A nanobody against a DUF493 domain

The starting design was a nanobody that lay along an exposed strand of a DUF493 domain-containing protein from Ignavibacteriota, with its CDR2 resting on a neighbouring helix. All structures and binding effects here were computed, not measured, and may be mistaken.

Target sequence: MIIGEGNKKPNIEYPCKWTFKVIGNDLEKMIAAMEEVSTGFDYEITSSNISKKGNYFSMNLIVLLNSDTERISIYNLLSERPCIKYIL

Starting nanobody: QVQLVESGGGLVQAGDSLRLACAASGITSDISAIGWFRQAPGKEREYIARIIVEVDYKYYADSVKGRYTISRDNAKNTAYLQMNSLKPEDTANYYCAALVGSILWSRDDKYDYWGQGTQVTVSS

Here is the predicted structure of the unmutated complex.
């Protein structure tokens, strides 16, 4: 008998609005990347804090998702973009 | 809460310039971005240019890059679209639209406020 009860994955109820916090160094390229990856979804891009002092911008990509597959796919596509440094 | 009125459309010849204006009224301090769109007869609405107000960053569709310039006059609550080297394929009804609050970018069909449009006709 295998006991794996502590390894349960979180349940996410779909459809849901998911927020990716996207951090990078080029606002124009970051917006283009987020728009390209989100084509076909109900999405919006909001400012979290547009800093004029730092080399980094922080934005939220909010996407209406129907599955974990969609969520993971968007994460992976965003992480492949050089202008995107972190996704939280 | 925000009302937008376009002006400056008309009939011009190919190669001419034209300047459109988008006058905003209401709670204009809440405007986060302004976009220009156009719709030619029998075609879907097409994004042309956007300006993110807080950082004054300007974005252009490839079809108009180098020919069009978006700008704002904060004192008049008015955005402008300067259109140079106009071509017959630029013939369309031109709309301005606004996003409010913290929203910087969204799908073309998700803009919060839209003007009624102004017609631009470019003869060959």

Numbering runs sequentially along each chain, not by an antibody scheme. In CDR3, Ser102 made backbone hydrogen bonds with target Ser47, as did Leu104 and Trp105 with target Ile45, while Lys110 formed a salt bridge with target Asp42. In CDR2, Val55, Tyr57 and Tyr59 touched target Ile50, Leu27 and Glu28, respectively. Every mutation was made in the binder and judged against the parent sequence, the best design up to that point.

Round 1 changed tyrosine 57 to threonine and isoleucine 103 to proline. The tyrosine had rested on target Leu27, and the isoleucine on target Glu44. Together the mutations seemed to diminish predicted affinity, and no reliable pose emerged. Losing the ring or putting proline into a paired backbone could each have been responsible.

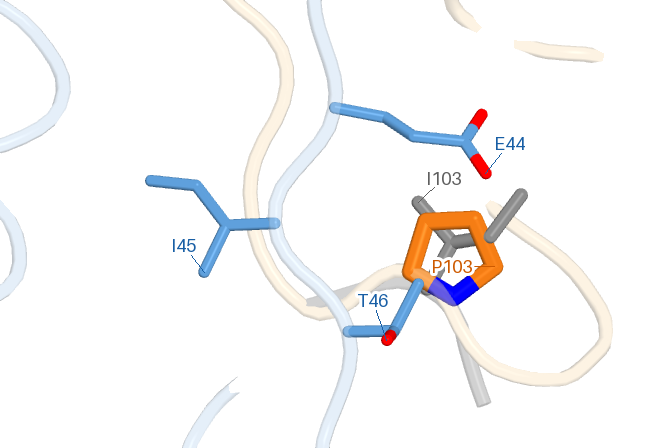
Isoleucine 103 to proline, overlaid on the parent pose near target Glu44, Ile45 and Thr46, with the old side chain gray, the new one orange and target residues blue. In every panel, a dashed line is a polar contact in that particular model; the text counts only contacts that most of the models share.

Round 2 changed isoleucine 103, beside target Glu44, to glutamine, and lysine 110, paired with target Asp42, to histidine. The variant was a weaker predicted binder than the parent sequence and could not be placed confidently. Histidine, being mostly uncharged, may have given up the salt bridge.

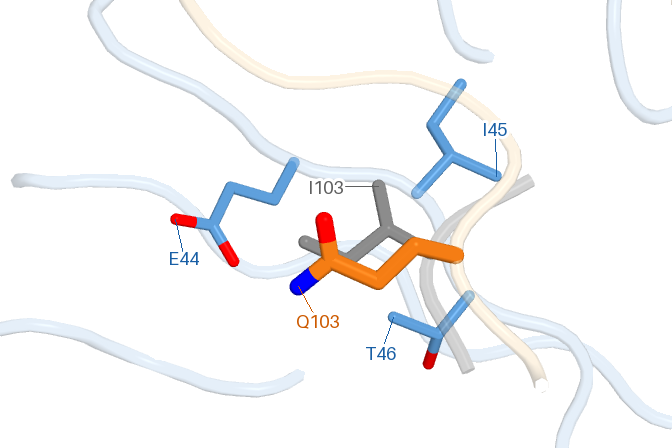
Isoleucine 103 to glutamine, with target Glu44, Ile45 and Thr46.

Round 3 changed only tyrosine 59, which lay against target Glu28, to aspartate. This was expected to lower affinity, and the pose became uncertain. A negative charge facing a glutamate was a plausible cause.

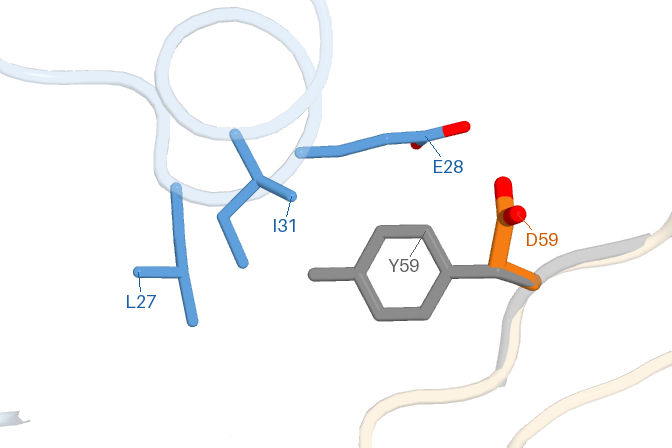
Tyrosine 59 to aspartate, overlaid on the parent pose near target Leu27, Glu28 and Ile31.

Round 4 changed tyrosine 59 to asparagine and arginine 107 to histidine, replacing side chains that touched target Glu28 and target Asp42 and Tyr43, respectively. The pair seemed to leave predicted affinity about intact, and the parent sequence stayed. Asn59 hydrogen-bonded to target Glu35 and His107 to target Asp42, while binder Arg50 gained a salt bridge with that same Glu35. These polar gains may have offset packing lost elsewhere.

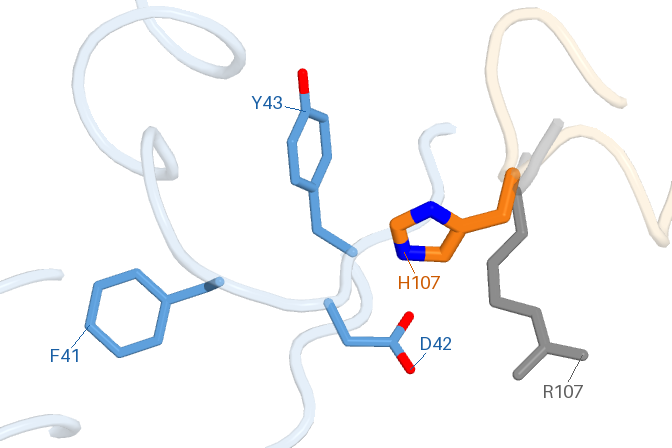
Arginine 107 to histidine, with the old binder overlaid on the new pose near target Phe41, Asp42 and Tyr43.

Round 5 changed isoleucine 103, still against target Glu44, to valine. The variant was a stronger predicted binder and became the parent sequence. Val103 touched both Glu44 and Thr46 of the target, while binder Leu104 lost its contact with the threonine. The shorter branched side chain may have sat more comfortably across the strand.

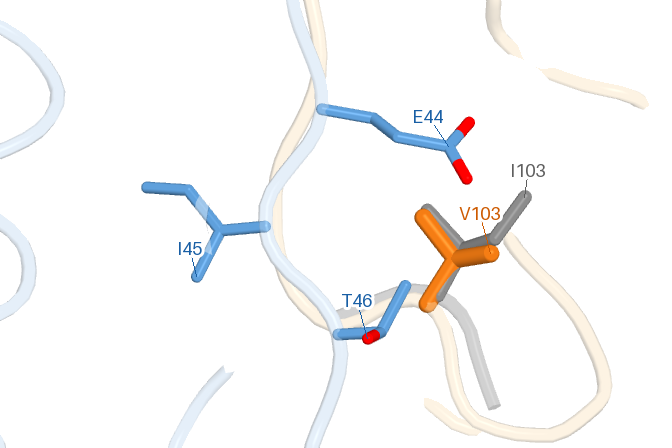
Isoleucine 103 to valine, with target Glu44, Ile45 and Thr46.

Round 6 changed serine 106, which had started out next to target Glu44, to tyrosine. This was expected to lower affinity sharply, and it left no dependable pose. The position probably had little room for a ring.

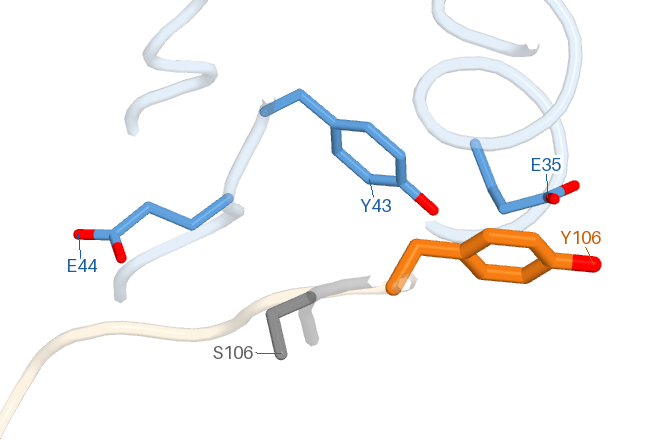
Serine 106 to tyrosine, overlaid on the parent pose near target Glu35, Tyr43 and Glu44.

Round 7 changed tyrosine 59 to glutamate and valine 103 to glycine. The tyrosine had covered target Glu28 and Ile31, and the valine target Glu44 and Thr46. Predicted affinity seemed to fall steeply, with no settled pose. Charge repulsion, as suspected in round 3, and a barer, more flexible CDR3 could both have contributed.

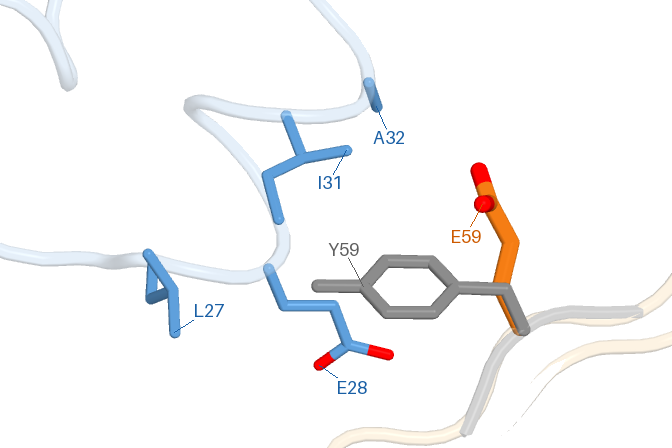
Tyrosine 59 to glutamate, overlaid on the parent pose near target Leu27, Glu28, Ile31 and Ala32.

Round 8 changed isoleucine 52, a CDR2 residue touching target Ile31, to tyrosine. The variant was a far weaker predicted binder and lacked a trustworthy pose. The larger side chain may have crowded the helix.

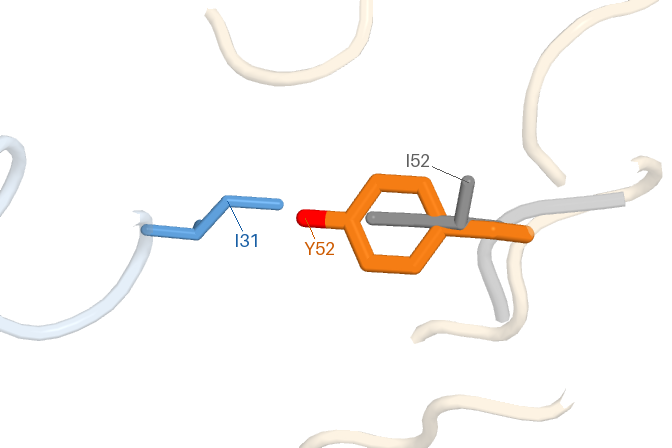
Isoleucine 52 to tyrosine, overlaid on the parent pose near target Ile31.

Round 9 changed tyrosine 59 to asparagine and serine 102 to isoleucine. The former lay on target Glu28 and Ile31, and the latter paired its backbone with target Ser47. The mutations were expected to lower affinity greatly, and the binder could not be positioned reliably. Asn59 had been tolerated in round 4, which cast suspicion on Ile102, although the accompanying residues differed.

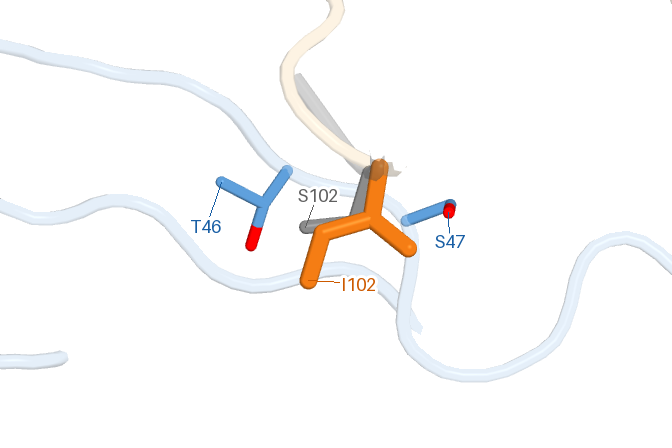
Serine 102 to isoleucine, with target Thr46 and Ser47.

Round 10 changed valine 55 to threonine and tryptophan 105 to serine. The valine touched target Leu27 and Ile50. The tryptophan lay among target Ile31, Glu35, Tyr43 and Ile45, and bonded to the last through its backbone. The pair seemed to enhance predicted affinity and was carried forward. Thr55 made no lasting contact, but Ser105 hydrogen-bonded to target Glu35 and the binder shifted. Its Arg50 formed a salt bridge with target Glu28, its Tyr57 reached target Phe57, and its Leu104 met target Ile31, while some other CDR2 packing was lost. Removing the bulky ring may have allowed this reseating, though neither mutation was tested alone.

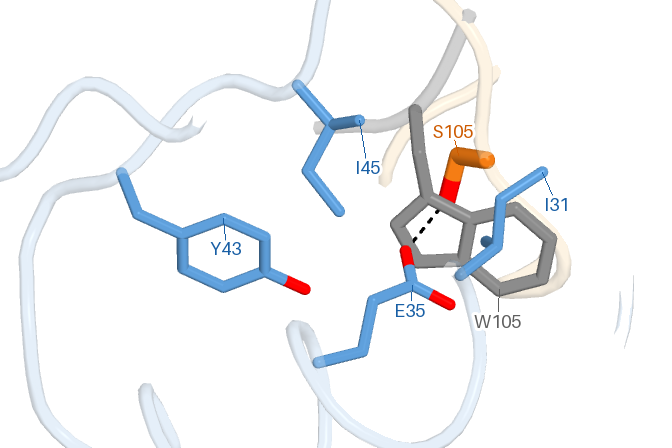
Tryptophan 105 to serine, with target Ile31, Glu35, Tyr43 and Ile45.

Round 11 changed tyrosine 57, now on target Leu27 and Phe57, to valine, and serine 105, bonded to target Glu35, to tyrosine. The variant was a much weaker predicted binder, without a credible pose. Valine probably could not span the hydrophobic patch, and renewed bulk at 105 may have conflicted with the shifted seating.

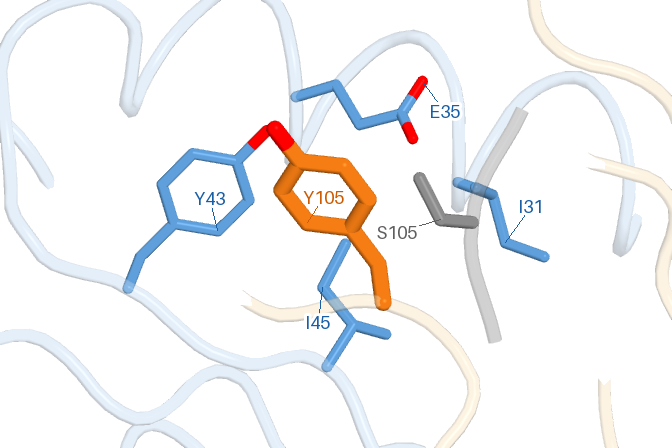
Serine 105 to tyrosine, with target Ile31, Glu35, Tyr43 and Ile45.

Round 12 changed arginine 50 to threonine and serine 102 to glycine. The arginine formed the salt bridge with target Glu28, and the serine paired with target Ser47. Affinity was expected to drop substantially, and the pose was unresolved. Threonine could not supply the positive charge, and glycine may have loosened the backbone pairing.

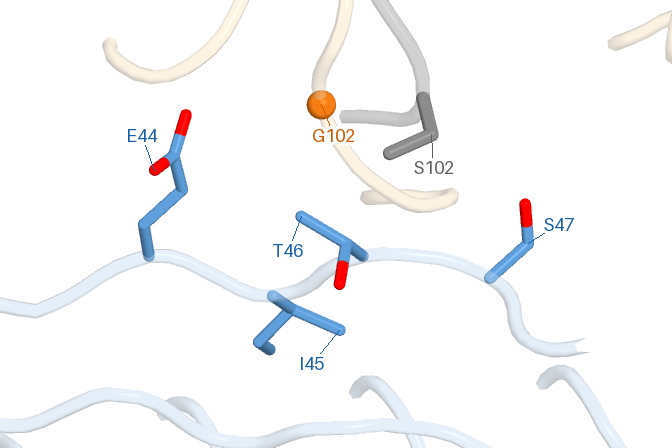
Serine 102 to glycine, overlaid on the parent pose near target Glu44, Ile45, Thr46 and Ser47.

Round 13 changed arginine 50, the partner of target Glu28, to threonine and leucine 104 to methionine. The leucine sat against target Ile31, Ser47 and Met59 and paired with target Ile45. The mutations seemed to diminish predicted affinity severely, again leaving placement uncertain. Sharing Thr50 with round 12 pointed toward the lost salt bridge, without clearing either accompanying mutation.

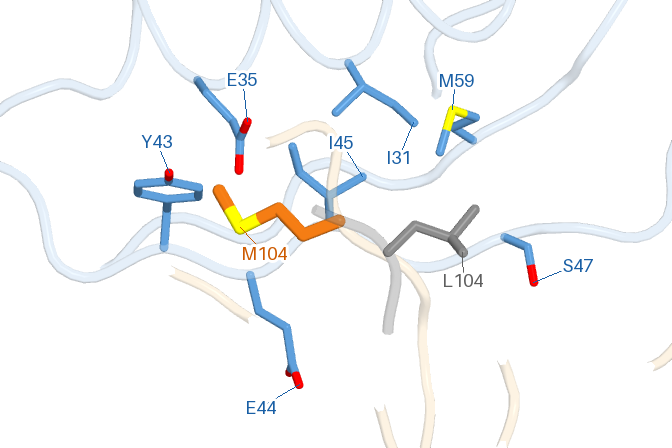
Leucine 104 to methionine, overlaid on the parent pose near target Ile31, Ile45, Ser47 and Met59.

Round 14 changed serine 102, paired with target Ser47, to aspartate, and serine 106, now hydrogen-bonded to target Glu35 through backbone and side chain, to threonine. The variant was a far weaker predicted binder. Yet those bonds survived, and Asp102 and Thr106 added contacts with target Thr46 and Ile31, respectively. The contacts did not explain the loss, though extra negative charge near an acidic surface may have mattered.

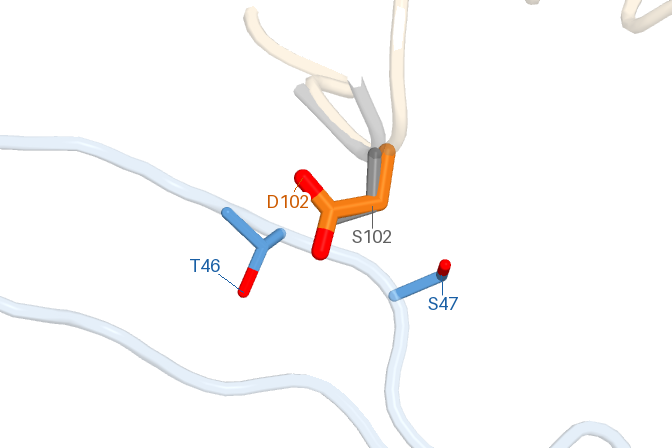
Serine 102 to aspartate, with target Thr46 and Ser47.

Round 15 changed isoleucine 52, which only grazed target Leu27, to leucine, and valine 103, on target Glu44, to proline. This was expected to lower affinity considerably, and no firm pose was found. As in round 1, proline may have distorted the segment that paired with the target strand.

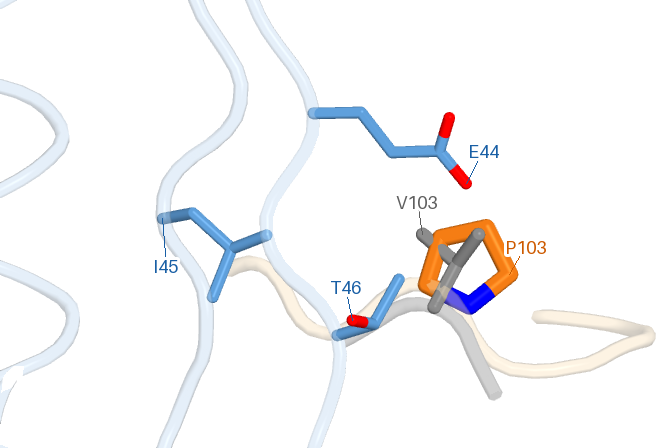
Valine 103 to proline, with target Glu44, Ile45 and Thr46.

Round 16 changed threonine 55 to tyrosine and glycine 101, in CDR3, to asparagine. Neither had been in consistent contact with the target. The pair seemed to enhance predicted affinity and entered the parent sequence. Tyr55 nestled against target Leu27, Ser47, Lys52 and Phe57 and hydrogen-bonded to the backbone of target Ser48 and Ser58, while binder Glu54 gained a bond to target Ser47. Asn101 only brushed target Thr46. Tyrosine, offering both a packing ring and a hydroxyl, was the likelier contributor, but it was not isolated.

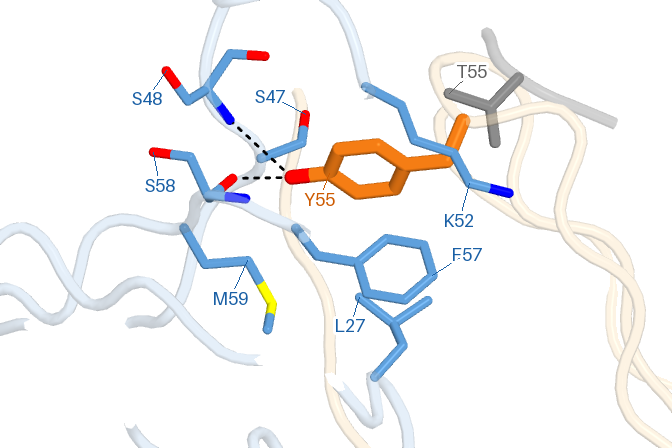
Threonine 55 to tyrosine, with the old binder overlaid on the new pose near target Leu27, Ser47, Ser48, Lys52, Phe57 and Ser58.

Round 17 changed serine 106 to tyrosine and arginine 107 to asparagine. Both engaged target Glu35, the serine through its backbone and the arginine by packing. The variant was a much weaker predicted binder. Tyr106 kept the backbone bond and touched target Ala32, but Asn107 scarcely reached target Glu35 and Tyr43. An awkward ring and the loss of a long cation may both have hurt.

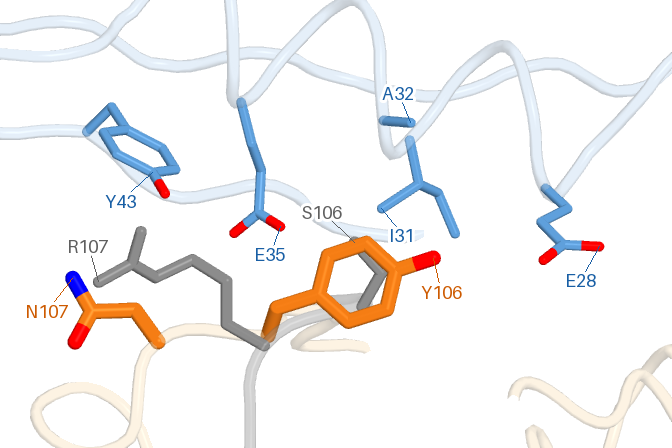
Serine 106 to tyrosine and arginine 107 to asparagine, with target Glu28, Ile31, Ala32, Glu35 and Tyr43.

Round 18 changed arginine 50, bridged to target Glu28, to lysine, and valine 103, resting on target Glu44, to histidine. The mutations were expected to raise affinity, and both were kept. Lys50 preserved the salt bridge, and His103 hydrogen-bonded to target Glu44 while lying on target Thr46. Binder Tyr47, Tyr57 and Ser106 also made new contacts with target Glu28. Better pairing with both glutamates could have explained the gain, which belonged to the two mutations jointly.

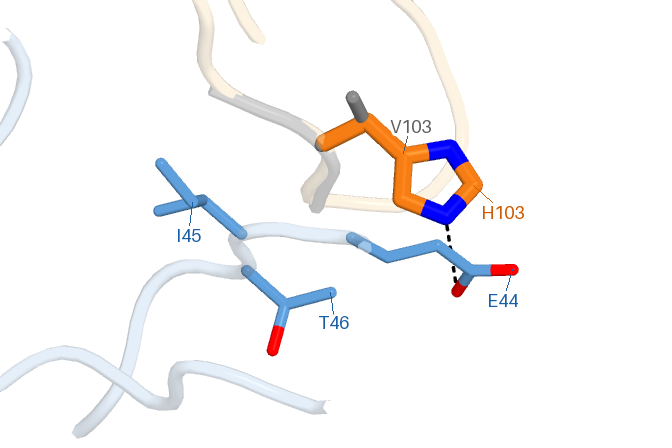
Valine 103 to histidine, with target Glu44, Ile45 and Thr46.

Round 19 changed only arginine 107, lying against target Glu35, to asparagine. This seemed to diminish predicted affinity, so the parent sequence stood. Asn107 made just glancing contact with target Glu35 and Tyr43, suggesting that arginine's reach or charge was useful in this pose. The loss was smaller than in round 17, consistent with a further cost from Tyr106 there, although the parents differed.

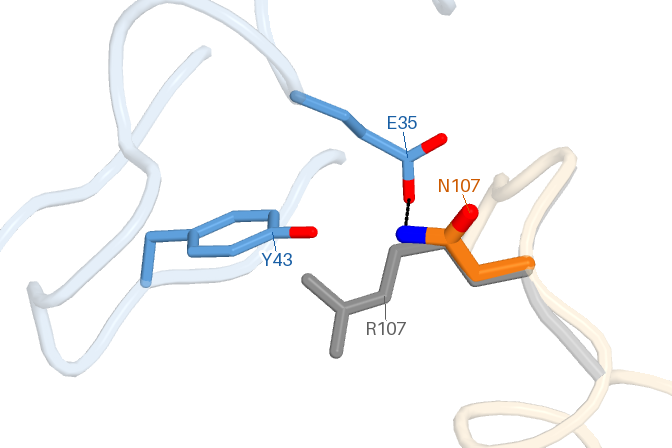
Arginine 107 to asparagine, with target Glu35 and Tyr43.

The best design was the one from round 18, with a confidently modelled interface and far stronger predicted binding than the start. It carried arginine 50 to lysine, valine 55 to tyrosine, glycine 101 to asparagine, isoleucine 103 to histidine and tryptophan 105 to serine.

Final nanobody: QVQLVESGGGLVQAGDSLRLACAASGITSDISAIGWFRQAPGKEREYIAKIIVEYDYKYYADSVKGRYTISRDNAKNTAYLQMNSLKPEDTANYYCAALVNSHLSSRDDKYDYWGQGTQVTVSS

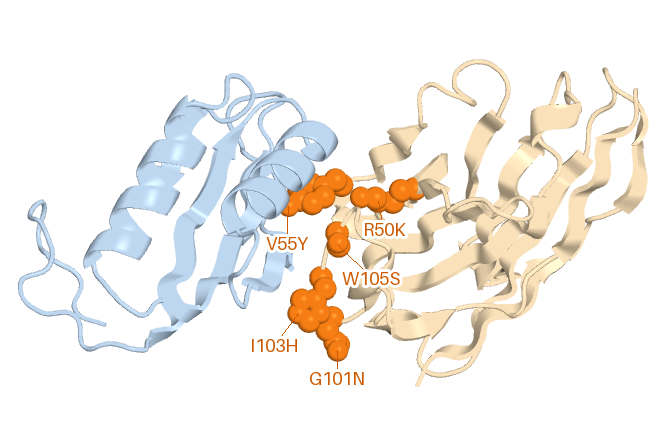
The whole final complex, with the target pale blue, the binder pale orange and the side chains that differ from the start as orange spheres.

The predictions favored a CDR3 that paired its backbone with the target's exposed strand, binder Ser102 with target Ser47 and binder Leu104 with target Ile45. Between them, position 103 did best with histidine bonding to target Glu44, and valine also served. The target's hydrophobic patch of Leu27, Phe57 and Met59 suited tyrosines at binder positions 55 and 57, with Leu104 at its edge.

The target's acidic helix called for cations and hydrogen-bond donors. Its Glu28 was met by lysine or arginine at binder position 50, supported by binder Tyr47, Tyr57 and Tyr59. Its Glu35 was met by small serines at binder positions 105 and 106 and the long Arg107.

On the binder, the predictions argued against an acid at 59, tyrosine at 52 or 106, and asparagine at 107. Proline at 103, an uncharged residue at 50, a smaller side chain at 57 and any replacement of Ser102 also looked unfavorable, with less certainty, because each was only tried alongside another mutation.